Side-chain swaps in an antibody Fv designed against a bacterial DUF3553 domain-containing protein

Target sequence: MSIARSQLSPEQLAHKWNRRFPIGTRVRYWTGTRDKPGKVSVTKSEAQVLGGHTAVLWVEGESGCISLSHVEPIAGGAA

Starting Fv: VH: QVQLQESGPGLVKPSETLSLTCTVSGGSLSGYYSSWVRQPPGKGLEWIGYISSSGIAYYNPSLKSRLTISVDMSKSQFSLTLSSATAADTAVYYCARGGLLFDVGSGDYWGQGTLVTVSS VL: DIVMTQSPLSLPVTPGEPASISCRSSQSLLHSDGYSALAWYLQKPGQSPQLLIYLASNRASGVPDRFSGSGSGTDFTLKISRVEAEDVGVYYCMQIFTLLHTFGQGTRLEIK

Modelled complex:
């Protein structure tokens, strides 16, 4: 199963997000599979790395963290 | 070797500000999360908050209105202030670096703890 | 707010015997990448807490392999295969799934 491709590490993903998107960015996000319509909210945290394994952030209206792989910025999102 | 040490007054009068500093030696704060946790005597652990090395702080909402956490990268220190202290703030206060969010692979480092008593 | 409930709250154990501690969260700690955002800490008498397990099942550096974590979602277990005298203390689970990190109430492990 190892996917050892030239992909960004969780730390690099979080850093890349944080350089581009401030807290308060409008996003579409998924708490499950992407085959459903995403929900819309604004970010309430910077991107962070969970346990060295995955980049996550928090959005308004959700108690739990969301993987960056399940978050997309949308038009009018960034301040 | 990374070591953390809490410092500050052990006795605080009610309504005054509780203030603590954590000094990190043998390592750096860069790229880590820095946390405060407290434990009232005979009770369990309570998360207070944490701060990223870029200076963004995240607070326990029950304390947020009275709480400030800050970081000084040049001194390898981070600090806690809790205004309007009451007897309910009496606890052993721990600082920690790394935590579970970012750097679990390089270890989780805690200070030895310092008792702060809020009493007349 | 996520409530973390541990059982038992008091756990007397004979040295050399196994021990098992349960932690249940009021909502799932499983995020979309398949990790459960749960940790276990041990606080030995008179000491600061020390990390044992992160992301439900990964041992922290330097933690003996007699400690293991399992579970996913809402139900988690810490196991000690053979309890030693040095394992005495209070065990806490903690969730980091929400920005409002919360601890369980603790399980006191004692040698009987």
């Amino acid at each position: 199963m190892s996917i050892a491709r030239s992909q960004l590490s969780p730390e690099q993903l979080a850093h890349k997000w944080n350089r581009r998107f401030p807290i308060g960015t409008r996003v579409r996000y998924w708490t499950g599979t992407r085959d459903k319509p995403g929900k819309v909210s604004v970010t309430k945290s910077e991107a962070q790395v969970l346990g060295g394994h995955t980049a996550v952030l928090w959005v308004e209206g959700e108690s739990g963290c969301i993987s960056l792989s399940h978050v997309e910025p949308i038009a009018g999102g960034a301040a | 070797q990374v070591q953390l040490q809490e410092s500050g007054p052990g006795l605080v009068k009610p309504s005054e500000t509780l203030s603590l500093t954590c000094t990190v030696s043998g390592g750096s704060l860069s790229g880590y999360y820095s946390s405060w946790v407290r434990q009232p005597p005979g009770k369990g652990l309570e998360w207070i908050g944490y701060i990223s090395s870029s200076g963004i702080a995240y607070y326990n909402p029950s304390l947020k209105s009275r709480l400030t956490i800050s970081v000084d990268m040049s001194k390898s220190q981070f600090s806690l202030t809790l205004s309007s202290a009451t007897a309910a703030d009496t606890a052993v206060y721990y600082c920690a670096r790394g935590g579970l969010l970012f750097d679990v692979g390089s270890g989780d480092y805690w200070g030895q703890g310092t008792l702060v008593t809020v009493s007349s | 707010d996520i409530v973390m409930t541990q059982s038992p709250l008091s756990l007397p154990v004979t040295p050399g015997e196994p021990a098992s501690i349960s932690c249940r969260s009021s909502q799932s700690l499983l995020h979309s990448d398949g990790y459960s955002a749960l940790a276990w800490y041990l606080q030995k008498p008179g000491q600061s807490p020390q990390l044992l397990i992160y992301l439900a099942s990964n041992r922290a550096s330097g933690v003996p392999d007699r400690f293991s974590g399992s579970g996913s979602g809402t139900d988690f277990t810490l196991k000690i295969s053979r309890v030693e005298a040095e394992d005495v203390g209070v065990y806490y689970c903690m969730q980091i799934f929400t920005l409002l990190h919360t601890f369980g109430q603790g399980t006191r492990l004692e040698i009987k």

The site comprised strand residues Gln48 to Leu50, His53 and Thr54, loops including Lys44 to Ala47 and Ser63 to Cys65, and helical Glu11. H: and L: mark the binder's heavy and light chains, each numbered sequentially, and unprefixed residues belong to the target. All structures and binding effects here were computed, not measured. Each variant was made from the running best, initially the starting Fv.

H:Y58P/L:F97D replaced two aromatics. H:Tyr58 in CDR-H2 had rested on Ser45 and hydrogen-bonded to the Glu46 backbone, while L:Phe97 in CDR-L3 had covered Gly64 and Cys65, its backbone bonding to Trp58 and Cys65. Predicted binding was far weaker than in the running best. No reliable pose emerged, perhaps because neither proline nor charged aspartate could replace a ring's broad surface.

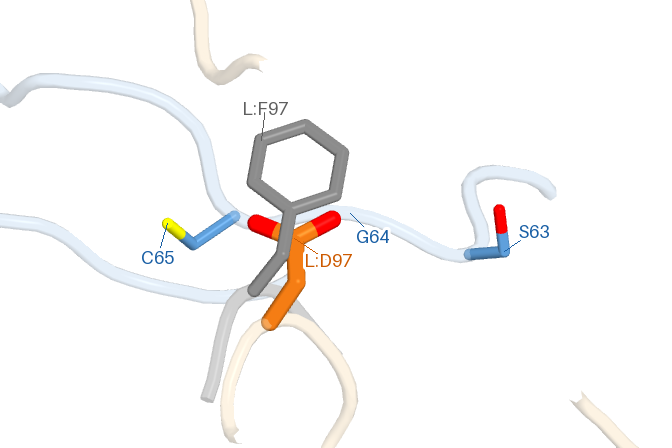
L:F97D beside Ser63, Gly64 and Cys65, with the old side chain gray, the new one orange and target residues blue. These views use one predicted model apiece and draw its polar contacts as dashes; some don't hold up in repeat predictions, and the text doesn't count them.

H:S52N/H:V104P/L:Y35V changed a hydrogen-bond partner of Glu46, a CDR-H3 contact with Gly51 and a CDR-L1 contact with His53, respectively. The binder was predicted to hold on more tightly, and this became the running best. The new residues kept those contacts, although H:Ile56 left Glu46, L:His31 left Thr54 and H:Asp103 neared the like-charged Glu11. Proline may have stiffened its loop, but no swap was isolated.

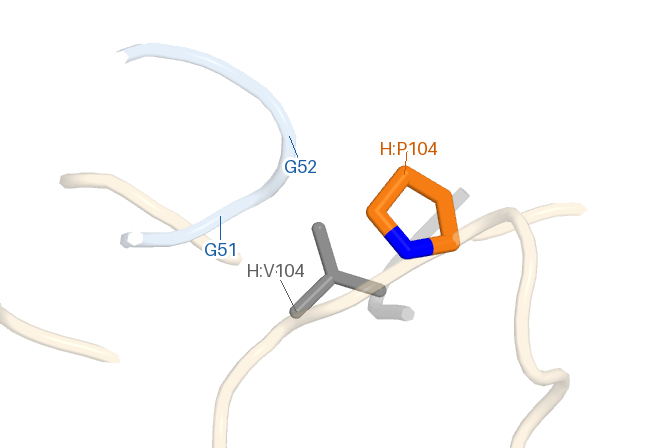
H:V104P beside Gly51 and Gly52.

L:D33Y/L:Y54R/L:L99V altered L:Asp33, hydrogen-bonded to Thr54, framework L:Tyr54, lying against Gly51, and L:Leu99, touching Lys44 and Trp58. The computed effect was strongly unfavorable. The complex could not be modelled with confidence, so crowding by the new tyrosine, the added charge and shorter reach at L:99 all remained possible causes.

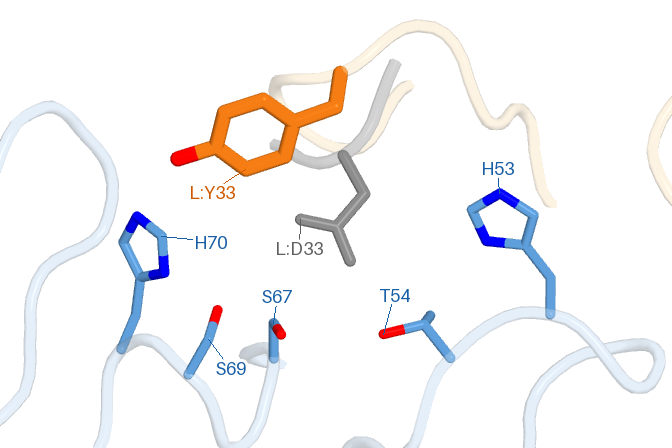
L:D33Y, overlaid on the earlier design's pose, near His53, Thr54 and Ser67.

With L:V35T/L:L99V, which changed the valine against His53 and the leucine against Lys44 and Trp58, predicted binding suffered greatly. Again no dependable pose was found. The recurrence of L:L99V suggested that valine was too short there, though threonine's added polarity could also have mattered.

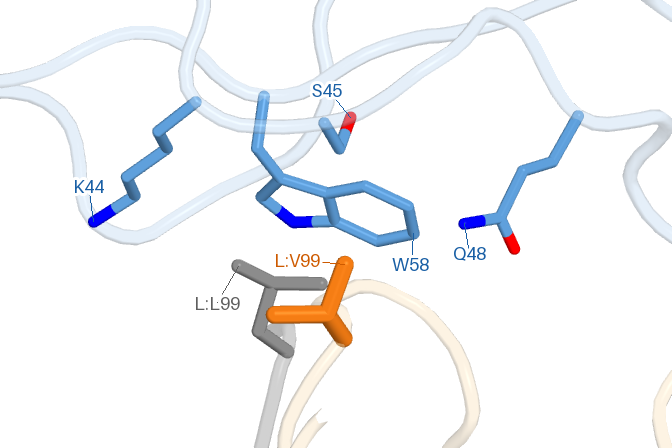
L:L99V, overlaid on the earlier design's pose, near Lys44, Ser45 and Trp58.

L:H31L/L:V35K/L:F97L replaced the valine on His53, the ring over Gly64 and Cys65, and L:His31, which had touched Val56, Cys65 and Ser67 and bonded to the Ser67 backbone. The running best remained by far the better predicted binder. L:Leu31 met Leu50, which L:Ala37 left, and L:Lys35 still reached His53. L:Leu97 kept its backbone bonds but lost packing against Cys65, a plausible cost of removing the ring.

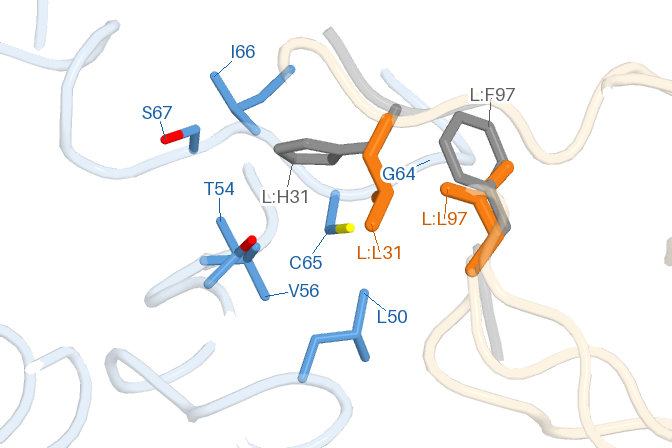
L:F97L and L:H31L among Leu50, Thr54, Val56, Gly64, Cys65 and Ser67.

L:H31L/L:A60F paired the same histidine swap with one at a CDR-L2 position lacking steady target contact. Modelled binding was stronger, making this the running best. L:Leu31 settled against Leu50 and Thr54, while L:Ala37 and L:Leu55 left Leu50 and L:Phe60 made no lasting contact. Leucine probably suited this largely nonpolar patch, pointing to L:V35K or L:F97L as the preceding variant's problem.

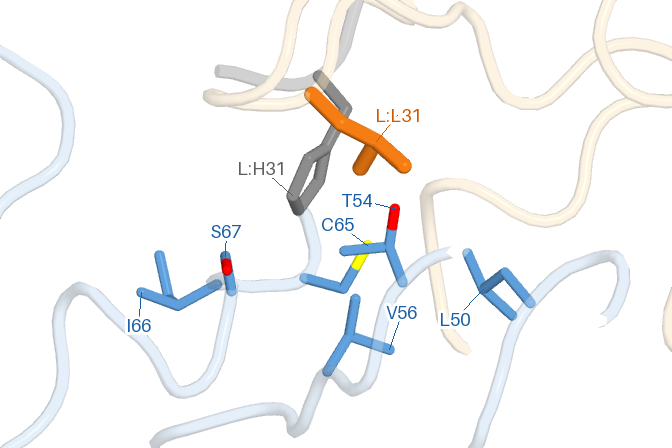
L:H31L near Leu50, Thr54, Val56, Cys65 and Ser67.

H:I56L/H:L101I exchanged isomers at a contact with Ile23 and a glancing one with Val49 to Gly51. The binder was expected to hold about as tightly as the running best, which was retained. H:Leu56 added Glu46 and H:Ile101 stayed peripheral, suggesting that branching mattered little here.

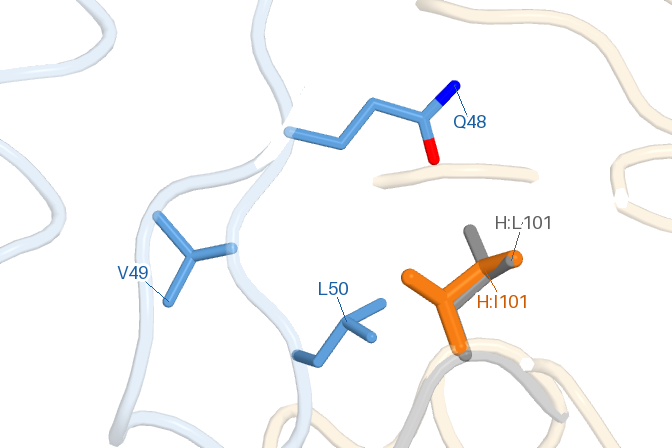
H:L101I beside Gln48, Val49 and Leu50.

H:Y33L/H:P104F removed the proline on Gly51 and a CDR-H1 tyrosine that had bonded to Glu46 and leaned on Gln48. The predicted effect was severely unfavorable. H:Leu33 only grazed Gln48, H:Phe104 found no steady partner, and L:Asp33 lost packing against Thr54. Phenylalanine may have been too bulky for the Gly51 turn, though the swaps were not separated.

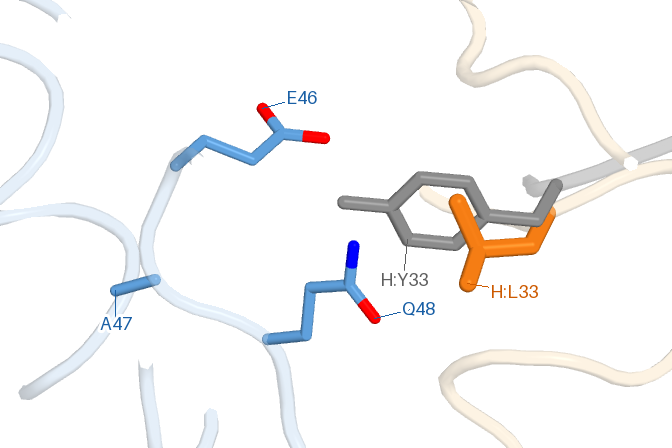
H:Y33L beside Glu46, Ala47 and Gln48.

L:I96F/L:H101K changed an isoleucine against Leu50 and a histidine without steady contact, both in CDR-L3. Computed binding improved, and both swaps entered the running best. L:Phe96 stayed on Leu50 and L:Lys101 brushed Trp58. The larger ring may have filled the space beside Leu50 better, but lysine could have contributed.

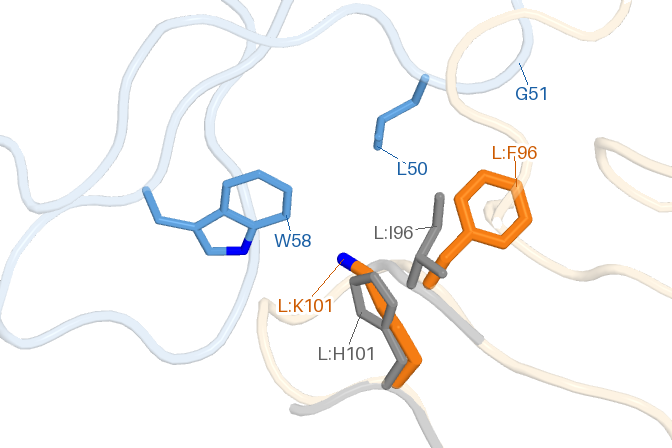
L:I96F and L:H101K near Leu50, Gly51 and Trp58.

L:L31H/L:F96I/L:K101Y replaced the residues then touching Thr54, Leu50 and, lightly, Trp58. The running best was predicted to bind far better. L:His31 spread across Leu50, Thr54, Val56, Cys65 and Ser67, and further light-chain contacts formed. However, L:Ile96 only skimmed Leu50 and Trp58, L:Tyr101 grazed Gln48, and packing of H:Tyr50 on Gln48 and H:Pro104 on Gly51 vanished. Broader contact by histidine apparently did not compensate.

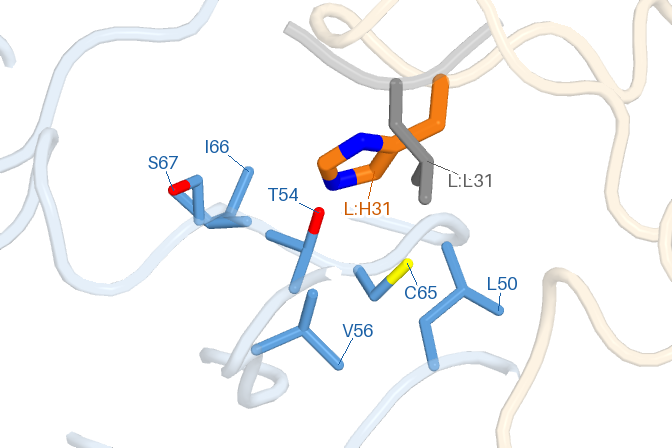
L:L31H near Leu50, Thr54, Val56, Cys65 and Ser67.

L:F96I/L:K101Y repeated the swaps at Leu50 and Trp58 while keeping L:Leu31. Predicted binding was weaker than in the running best. L:Ile96 still met Leu50 and L:Gln27 bonded to Ser63, but L:Tyr101 edged toward Gln48, possibly displacing H:Tyr50, which lost its bond and packing there. The drop was smaller than with L:L31H included, supporting leucine at L:31.

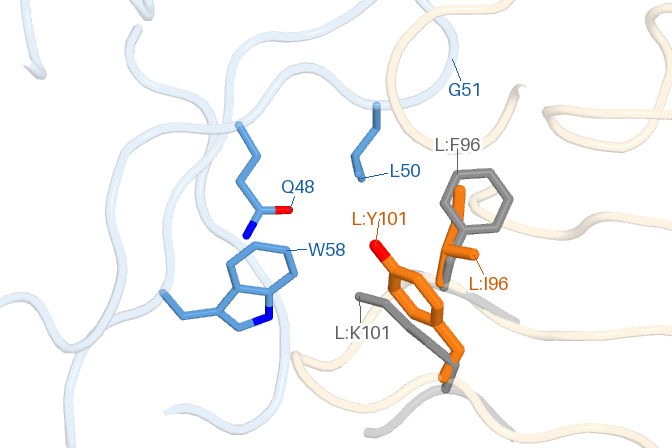
L:F96I and L:K101Y near Gln48, Leu50, Gly51 and Trp58.

L:A37V/L:T98K enlarged a CDR-L1 alanine without steady contact and a CDR-L3 threonine against Ser63. The modelled grip was much looser than that of the running best. Yet L:Val37 reached Leu50, L:Lys98 remained on Ser63, and L:Gln27 bonded to Ser63. The contacts did not explain the loss.

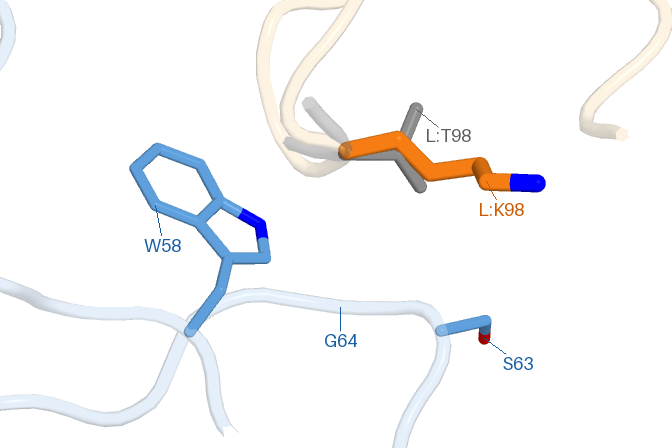
L:T98K near Trp58, Ser63 and Gly64.

H:F102Y/H:D103E/L:L99I changed a ring skimming Gln48 to Gly52, the aspartate near Glu11, and the leucine on Lys44 and Trp58. The predicted effect was roughly neutral, and the running best stood. H:Tyr102 touched Glu11 and made backbone bonds with Val49 and Gly52, H:Leu100 bonded to Gly51, and H:Glu103 grazed Glu11. L:Ile99 preserved leucine's contacts. Lost packing between H:Tyr50 and Gln48 may have offset the gains.

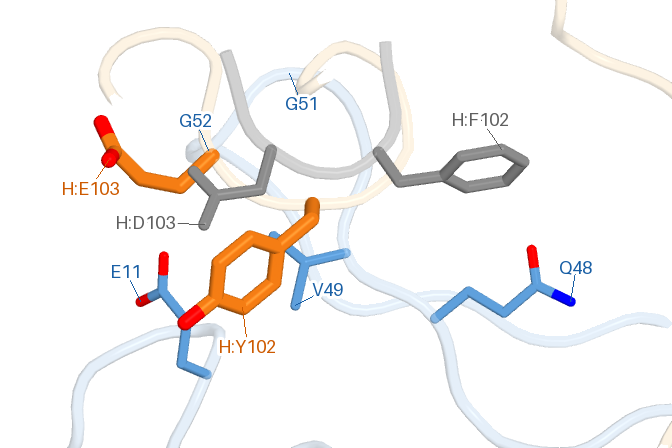
H:F102Y and H:D103E near Glu11, Val49, Gly51 and Gly52.

H:Y33E/H:Y50F/H:I56V altered the tyrosines bonded to Glu46 and Gln48, respectively, and the isoleucine on Ile23. Computed binding was essentially unaffected, and the swaps were not kept. H:Glu33 had no steady contact, and the other two only brushed the target. Compensation may have come from CDR-H3, where H:Leu100 and H:Leu101 formed backbone bonds with Gly51 and Val49 and H:Asp103 left Glu11.

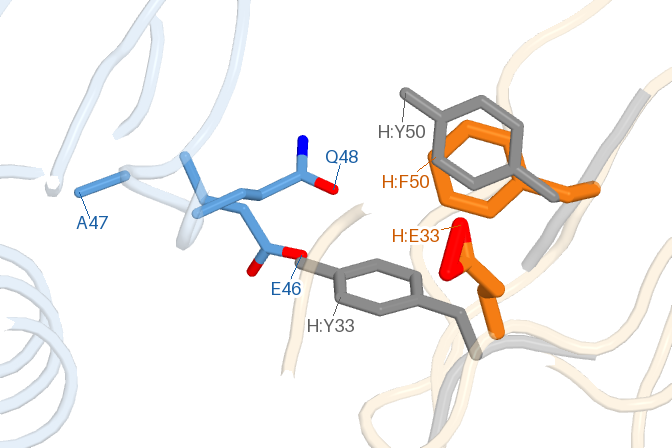
H:Y33E and H:Y50F beside Glu46, Ala47 and Gln48.

L:F96L/L:F97L replaced the rings against Leu50 and over Gly64 and Cys65. The running best was expected to outperform this variant by a wide margin. The pose shifted, L:Leu96 merely skimmed Leu50 and Trp58, and L:Leu97 again kept its backbone bonds but lost Cys65 packing. H:Tyr50 and L:Leu31 also lost packing, suggesting that the rings helped seat the whole Fv.

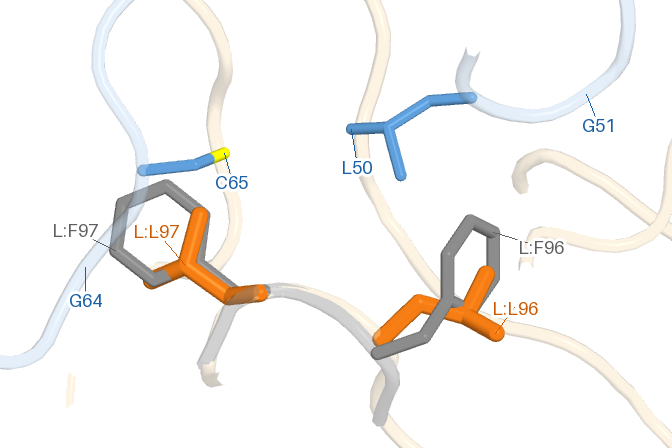
L:F97L and L:F96L near Leu50, Gly51, Gly64 and Cys65.

The overall best carried H:S52N/H:V104P and L:H31L/L:Y35V/L:A60F/L:I96F/L:H101K. It had a confidently modelled interface and was predicted to bind far better than the start.

Final Fv: VH: QVQLQESGPGLVKPSETLSLTCTVSGGSLSGYYSSWVRQPPGKGLEWIGYINSSGIAYYNPSLKSRLTISVDMSKSQFSLTLSSATAADTAVYYCARGGLLFDPGSGDYWGQGTLVTVSS VL: DIVMTQSPLSLPVTPGEPASISCRSSQSLLLSDGVSALAWYLQKPGQSPQLLIYLASNRFSGVPDRFSGSGSGTDFTLKISRVEAEDVGVYYCMQFFTLLKTFGQGTRLEIK

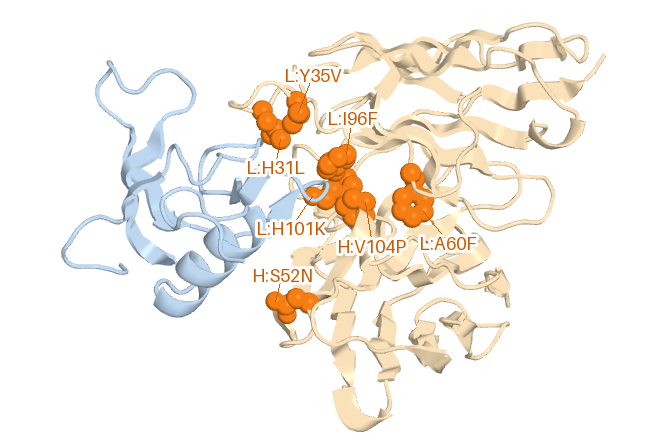
The final complex, with the target pale blue, the binder pale orange and side chains differing from the start as orange spheres.

The predictions favored an interface centered on CDR-L3, with phenylalanine at L:96 against Leu50, phenylalanine at L:97 over Gly64 and Cys65, and leucine or isoleucine at L:99 against Lys44 and Trp58. Around it, they favored leucine at L:31 and aspartate at L:33 by Thr54, valine at L:35 on His53, and proline at H:104 on Gly51. Hydrogen-bonding side chains at H:52 and H:58 served Glu46, while the H:33 and H:50 tyrosines appeared replaceable when CDR-H3 compensated. Although most evidence came from combined swaps, the predictions argued against shrinking the CDR-L3 rings or L:99, polar side chains at L:35, a bulky ring at H:104, and enlarging L:37 and L:98 together.